Shaping a nanobody against a winged helix regulator

A lone tyrosine is the only aromatic residue in a binding site otherwise rich in arginine and lysine. The site belongs to a winged helix-turn-helix transcriptional regulator from Segatella, possibly shown here as just one domain, and the binder is a nanobody. All structures and outcomes below are predictions, with no affinity measurements behind them.

Target sequence: MEQPDLLQVKLTLHIQNEPVNEPVNEPVNERQQAILSTMKQNPSITRENLANKLDVSIATLKRELTSLRKKGYISRRGSDKNGQWIILKNQ

Starting nanobody: QVQLQESGGGLVQPGGSLRLSCAASGSTFSLYDFGWYRQAPGKQRELVAAINNRGFTNYADSVKGRFTISRDNAKNTVYLQMNSLKPEDTAVYYCTATDIYTEASYWGQGTQVTVSS

Predicted complex (target, then binder):
């Protein structure tokens, strides 16, 4: 029986997200491309408004955002009030 | 939680170079995405460069090809190499860190860069 503590789970997820073993330029599906295009046009878009614009549930959107974040294509960064989406690329 | 200390700002002539450093302490460095913002007098604060915890980057169009962001995970330090500096690069430069899980943002105190003849 394995009961990893919260710190070990967090460290494991962090290590898995490091770029050592992940493919360069991982492909995006059509929904993910629409997300990226929308973020480029409106970097301040909220998750709720993005889900509404794409006509998907908030839960579905959050899964797609998690995928894009793991691929390294987005970060949410902000001013003191609201975050903004930043689209990133492998140099 | 994370504390950020910028250094390396100063006065430089047009065409010159500066390297800004941002030392991060008080938390695990690899849990953060980092960036540099700048604010010139009378202007809105703007993103200059960003780097995520995987090393992917974004640059403002006005600095592409002249500025390079990097991170040294062994030294817990983020750098901004600024080359071919122009008077319009004059601003206070802020290092920022964003927790990759919570999205909480942290800001340094800023360092002045002045590009003048």
């Amino acid at each position: 029986m394995e009961q990893p503590d919260l710190l070990q789970v967090k460290l494991t997820l962090h290590i898995q997200n490091e770029p050592v073993n992940e493919p360069v330029n991982e492909p995006v599906n059509e929904r993910q491309q629409a997300i990226l295009s929308t973020m480029k046009q409106n970097p301040s878009i909220t998750r709720e408004n993005l889900a509404n614009k794409l006509d998907v549930s908030i839960a579905t959107l959050k899964r797609e955002l998690t995928s894009l974040r793991k691929k390294g294509y987005i970060s949410r960064r902000g001013s003191d009030k609201n975050g903004q989406w930043i689209i990133l690329k492998n140099q | 939680q994370v504390q950020l200390q910028e250094s390396g700002g100063g006065l430089v002539q047009p065409g010159g170079s500066l390297r800004l450093s941002c030392a991060a302490s008080g938390s695990t460095f690899s849990l953060y995405d980092f960036g540099w913002y700048r604010q010139a007098p009378g202007k809105q604060r703007e993103l200059v460069a960003a780097i995520n915890n995987r090393g992917f980057t974004n640059y403002a169009d006005s600095v592409k090809g002249r500025f390079t962001i990097s991170r040294d995970n062994a030294k817990n330090t983020v750098y901004l190499q600024m080359n071919s500096l122009k008077p319009e690069d004059t601003a206070v430069y802020y290092c920022t860190a964003t927790d990759i899980y919570t999205e909480a943002s942290y800001w340094g105190q800023g360092t002045q860069v002045t590009v003048s003849s």

Numbering runs sequentially along each chain, not by an antibody scheme. The target's tyrosine, Y73, lies in a loop beside G72. Its strands carry S75 to R77 and I86 to K89, while R47, R69, K70 and K71 sit in helices. The nanobody meets this surface with its three binding loops, CDR1 to CDR3, and a little framework. Each trial is compared with the incumbent, the best design so far.

Trial 1 makes the substitution E103D in the binder's CDR3, where the glutamate forms a salt bridge with target R47 and packs against R76. This is expected to hurt binding badly, and no reliable pose emerges. Aspartate keeps the charge but is one carbon shorter, so reach probably matters as well as charge.

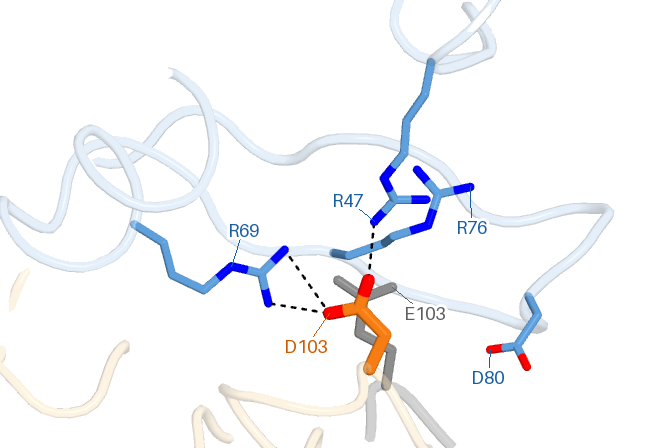
E103D near target R47, R69, R76 and D80, with the old side chain in gray, the new one in orange and target residues in blue. Here and below, any dashes link polar atoms that lie close in one sampled model; the discussion ignores those that don't recur across predictions.

Trial 2 combines F34N in CDR1 with S105V in CDR3. F34 hydrogen-bonds through its backbone to target R77, and S105 only grazes G78. The pair is expected to hurt severely, leaving the placement uncertain. Asparagine has the same backbone groups, so perhaps the phenylalanine ring supports the local fold, but the two effects cannot be separated.

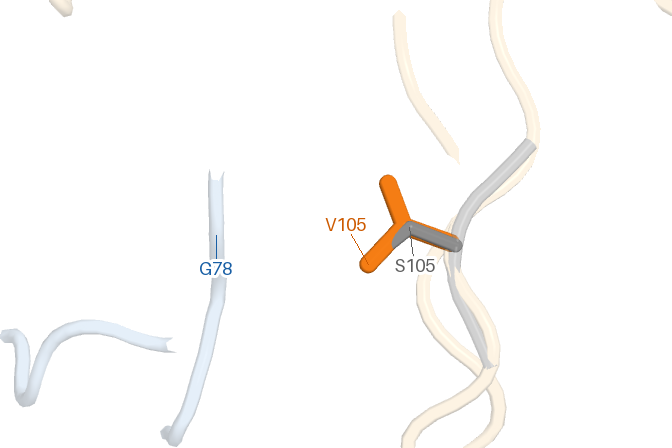
S105V beside target G78, overlaid on the earlier pose.

Trial 3 is F56W in CDR2, where the phenylalanine lies against target G72, L88, K89 and N90. The substitution is expected to help and gives a new incumbent. Tryptophan keeps those neighbors and adds N25 and Y73. Its larger ring system probably covers more of this patch between the loops and the strand.

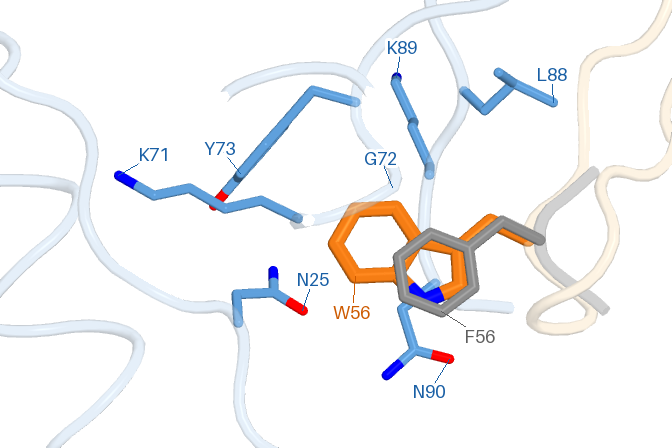
F56W among target N25, G72, Y73, L88, K89 and N90.

Trial 4 pairs R54L in CDR2 with S105N. In the incumbent, R54 hydrogen-bonds to the backbone of target K70 and K71 and packs on K71, while S105 skims G78. Together they are expected to help, and both are carried forward alongside W56. The new contacts are faint: L54 brushes K70, K71 and G72, and N105 brushes R77, G78 and S79. Removing a positive charge beside two lysines may outweigh the lost hydrogen bonds, though neither substitution can claim the gain alone.

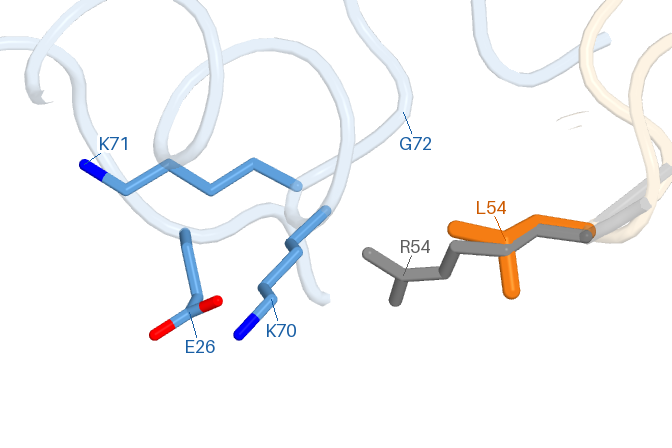
R54L near target E26, K70, K71 and G72.

Trial 5 introduces N52G/T98D. In CDR2, N52 hydrogen-bonds to the backbone of target G72 and packs against L88; in CDR3, T98 rests on R77. The combination is expected to hurt greatly, and the complex cannot be modelled with confidence. Glycine has no side chain for either of the asparagine's contacts, and an acid near R77 brings no evident rescue. Either change could be responsible.

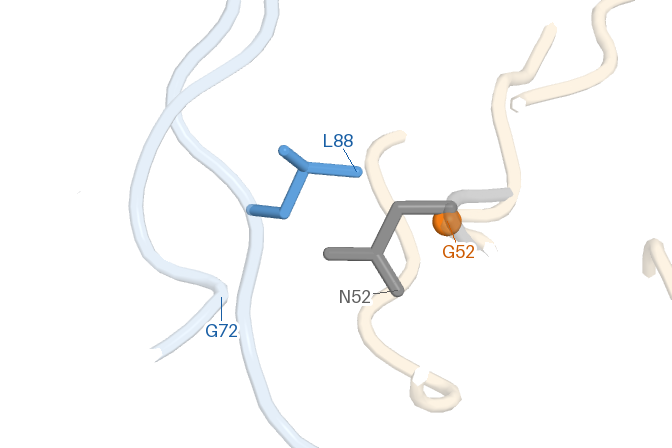
N52G beside target G72 and L88, overlaid on the earlier pose.

Trial 6 tests G55V/N105Y. G55, in CDR2, has no lasting contact with the target, and N105 lightly meets R77, G78 and S79. Here the pair is expected to hurt by a wide margin. Y105 packs against those same residues and V55 still finds no steady partner, but the pose shifts and brings binder K64 near the like charge of target K89. The tyrosine's bulk or a valine-strained CDR2 could explain the shift. Closer packing at one spot need not improve the whole interface.

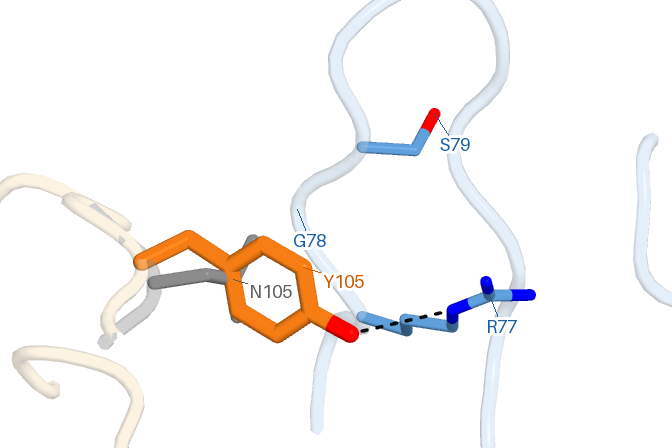
N105Y against target R77, G78 and S79.

Trial 7 changes only N52, the partner of target G72 and L88, with N52S. It is expected to hurt substantially. Serine touches both residues but loses the hydrogen bond to G72. Elsewhere, binder W56 leaves Y73 and N90, and binder T57 loses its backbone hydrogen bond with K89. New packing of binder D33, Y37 and W56 on target S75, R77 and P23, respectively, does not compensate. The asparagine amide seems to hold CDR2 in register.

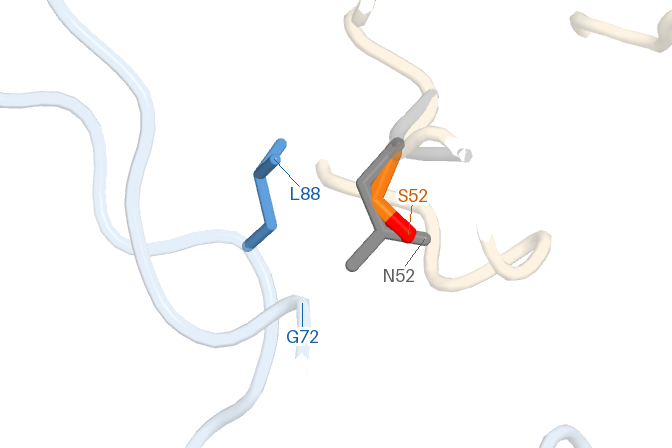
N52S beside target G72 and L88, with the old binder overlaid on the new pose.

Trial 8 is L54W, replacing a leucine in glancing contact with target K70, K71 and G72. Tryptophan is expected to hurt heavily, and the model offers no trustworthy pose. Since both arginine and leucine fit here, the difficulty may be a broad, rigid ring next to the target's helix.

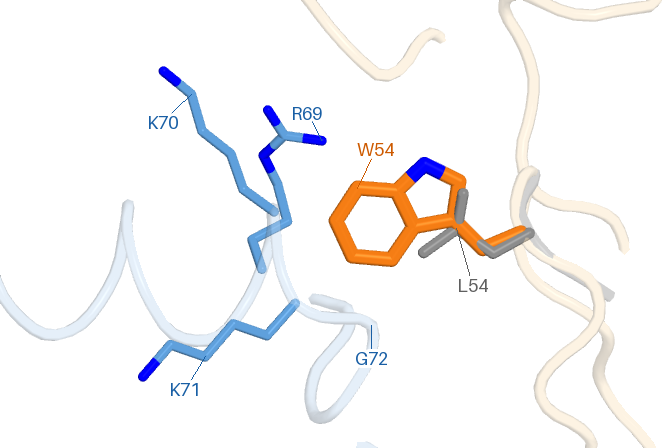
L54W near target R69, K70, K71 and G72, overlaid on the earlier pose.

Trial 9 brings together D33M and W56L. D33, in CDR1, hydrogen-bonds to target S75, and W56 covers the patch around Y73 and L88. These substitutions are expected to hurt a great deal, with no well-defined complex. Methionine gives up the carboxylate and leucine the wide aromatic face, and either loss might suffice.

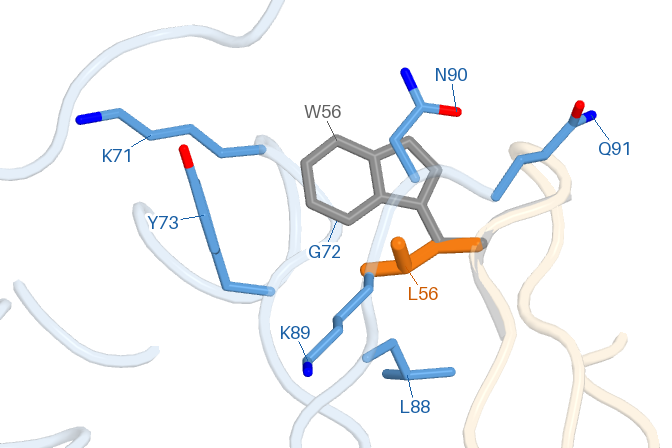
W56L near target G72, Y73, L88, K89 and N90, overlaid on the earlier pose.

Trial 10 makes N52H/E103D, altering the binder's hydrogen bond to target G72 and its salt bridge to R47. The pair is expected to hurt sharply, and the binding position becomes unclear. E103D alone did as much to the starting design, so this says little about histidine at 52.

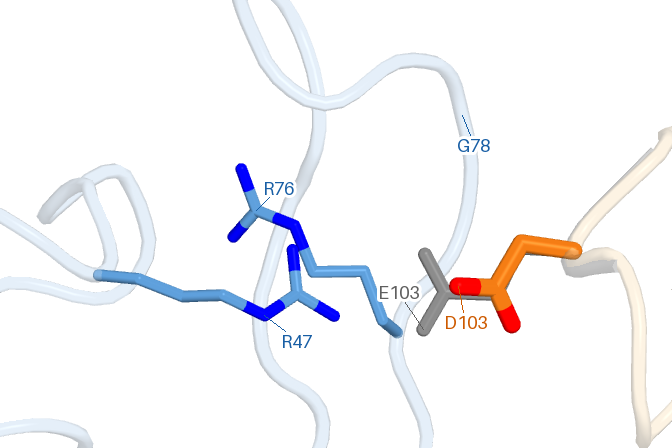
E103D near target R47, R76 and G78, overlaid on the earlier pose.

Trial 11 returns to the asparagine that meets target G72 and L88, with N52A. Alanine is expected to hurt badly and yields no dependable pose. A methyl group cannot hydrogen-bond to G72. Taken with the serine result, this suggests that the position needs both polarity and sufficient reach.

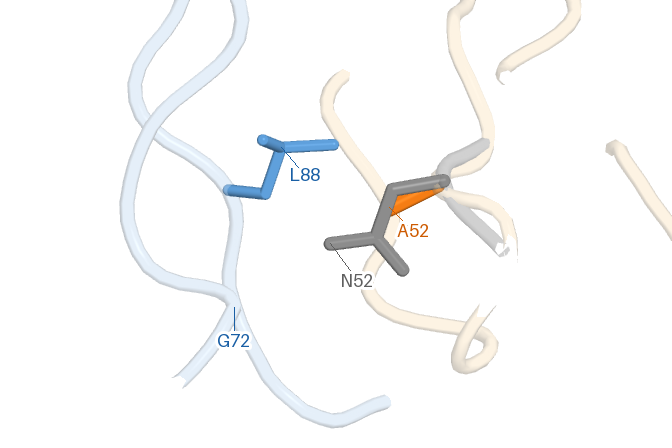
N52A beside target G72 and L88, overlaid on the earlier pose.

Trial 12 is T98H, at the CDR3 threonine that packs against target R77. On its own, this is expected to hurt severely, and the model cannot settle on a placement. The imidazole ring may be too bulky for the space that the compact, branched threonine occupies.

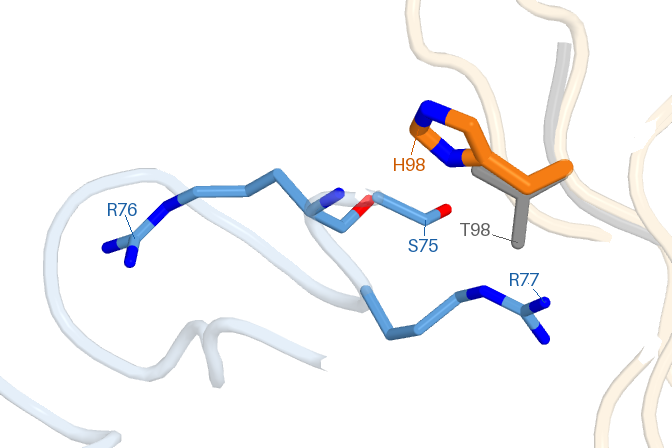
T98H near target S75, R76 and R77, overlaid on the earlier pose.

Trial 13 applies G55I to the CDR2 glycine, which has no steady target partner. Isoleucine is expected to hurt greatly, with no credible pose. Lost contacts cannot explain this. Glycine allows backbone angles that branched residues resist, so it may shape the turn between N52 and W56, an idea that also fits the variant containing G55V.

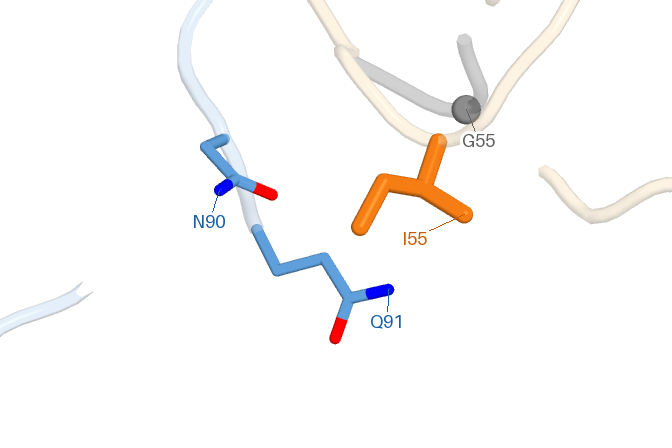
G55I near target N90 and Q91, overlaid on the earlier pose.

Trial 14 makes W56D, replacing the ring that contacts target N25, G72, Y73, L88, K89 and N90. The change is expected to hurt markedly, and the pose is no longer reliable. Although an acid might seem suited to nearby K89, this position apparently needs a broad packing surface that aspartate lacks.

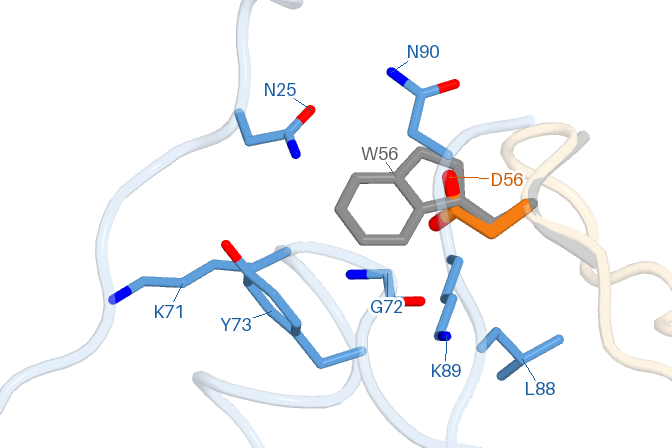
W56D among target N25, G72, Y73, L88, K89 and N90, overlaid on the earlier pose.

Trial 15 tests L54E/W56F. L54 lies loosely beside target K70, K71 and G72, and W56 spans the neighboring patch. The two are expected to hurt heavily, leaving the complex unresolved. Returning to phenylalanine reverses an earlier gain, but the starting design held a pose with it, so glutamate may contribute despite the adjacent lysines. Its effect is not isolated.

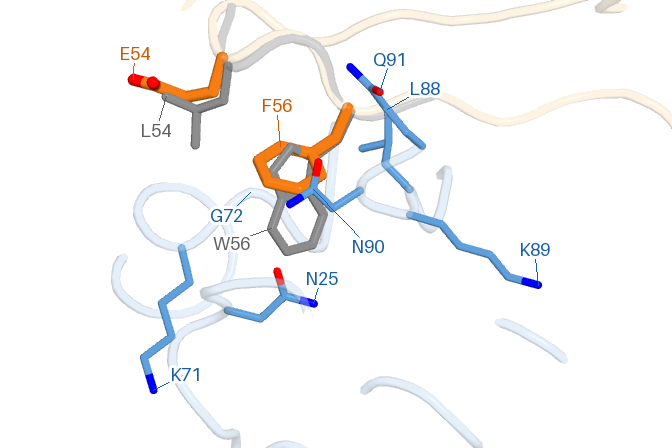
L54E/W56F near target K71, G72, L88, K89 and N90, overlaid on the earlier pose.

Trial 16 combines F34Y with E103T. F34 makes its backbone hydrogen bond to target R77, and E103 engages R47 and R76. This pairing is expected to hurt severely, with no convincing pose. Threonine lacks both the charge and the length of glutamate, which could suffice as an explanation, so the tyrosine's own effect remains unknown.

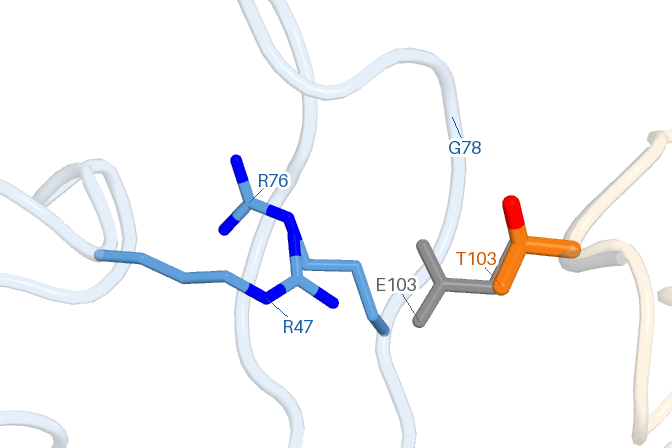
E103T near target R47, R76 and G78, overlaid on the earlier pose.

The best design overall is the incumbent from trial 4, carrying R54L/F56W/S105N. It has a confidently modelled interface and is expected to bind far better than the starting nanobody.

Final nanobody: QVQLQESGGGLVQPGGSLRLSCAASGSTFSLYDFGWYRQAPGKQRELVAAINNLGWTNYADSVKGRFTISRDNAKNTVYLQMNSLKPEDTAVYYCTATDIYTEANYWGQGTQVTVSS

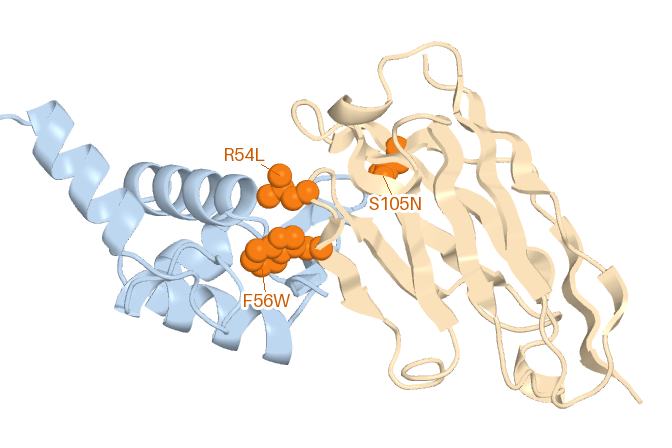
The final complex, with the target in pale blue, the binder in pale orange and side chains that differ from the start as orange spheres.

The predictions favor a binder that fits CDR2 closely against the target's G72 loop and the strand from I86 to K89. Binder position 56 wants a large aromatic, with tryptophan preferred to phenylalanine, and position 52 wants an asparagine reaching the G72 backbone. Binder T57 and N58 hydrogen-bond to the backbone of target K89 and I87, and framework L47 packs on I86, although none of these three binder positions was varied.

Across the rest of the site, the predictions favor a full-length glutamate at binder position 103 for target R47 and a compact threonine at 98 against R77. Binder D33 and F34 supply hydrogen bonds to target S75 and R77 and are best retained, though they were changed only in pairs. Glycine is favored at 55, and leucine at 54 with asparagine at 105 is supported as a combination.

The changes to avoid, by these predictions, are shortening the side chain at 52 or 103, removing the ring at 56, putting tryptophan at 54 or histidine at 98, and placing a branched residue at 55. Although the site is positively charged, no variant with a newly placed acid is predicted to improve binding, so fit and reach appear to matter at least as much as opposite charge.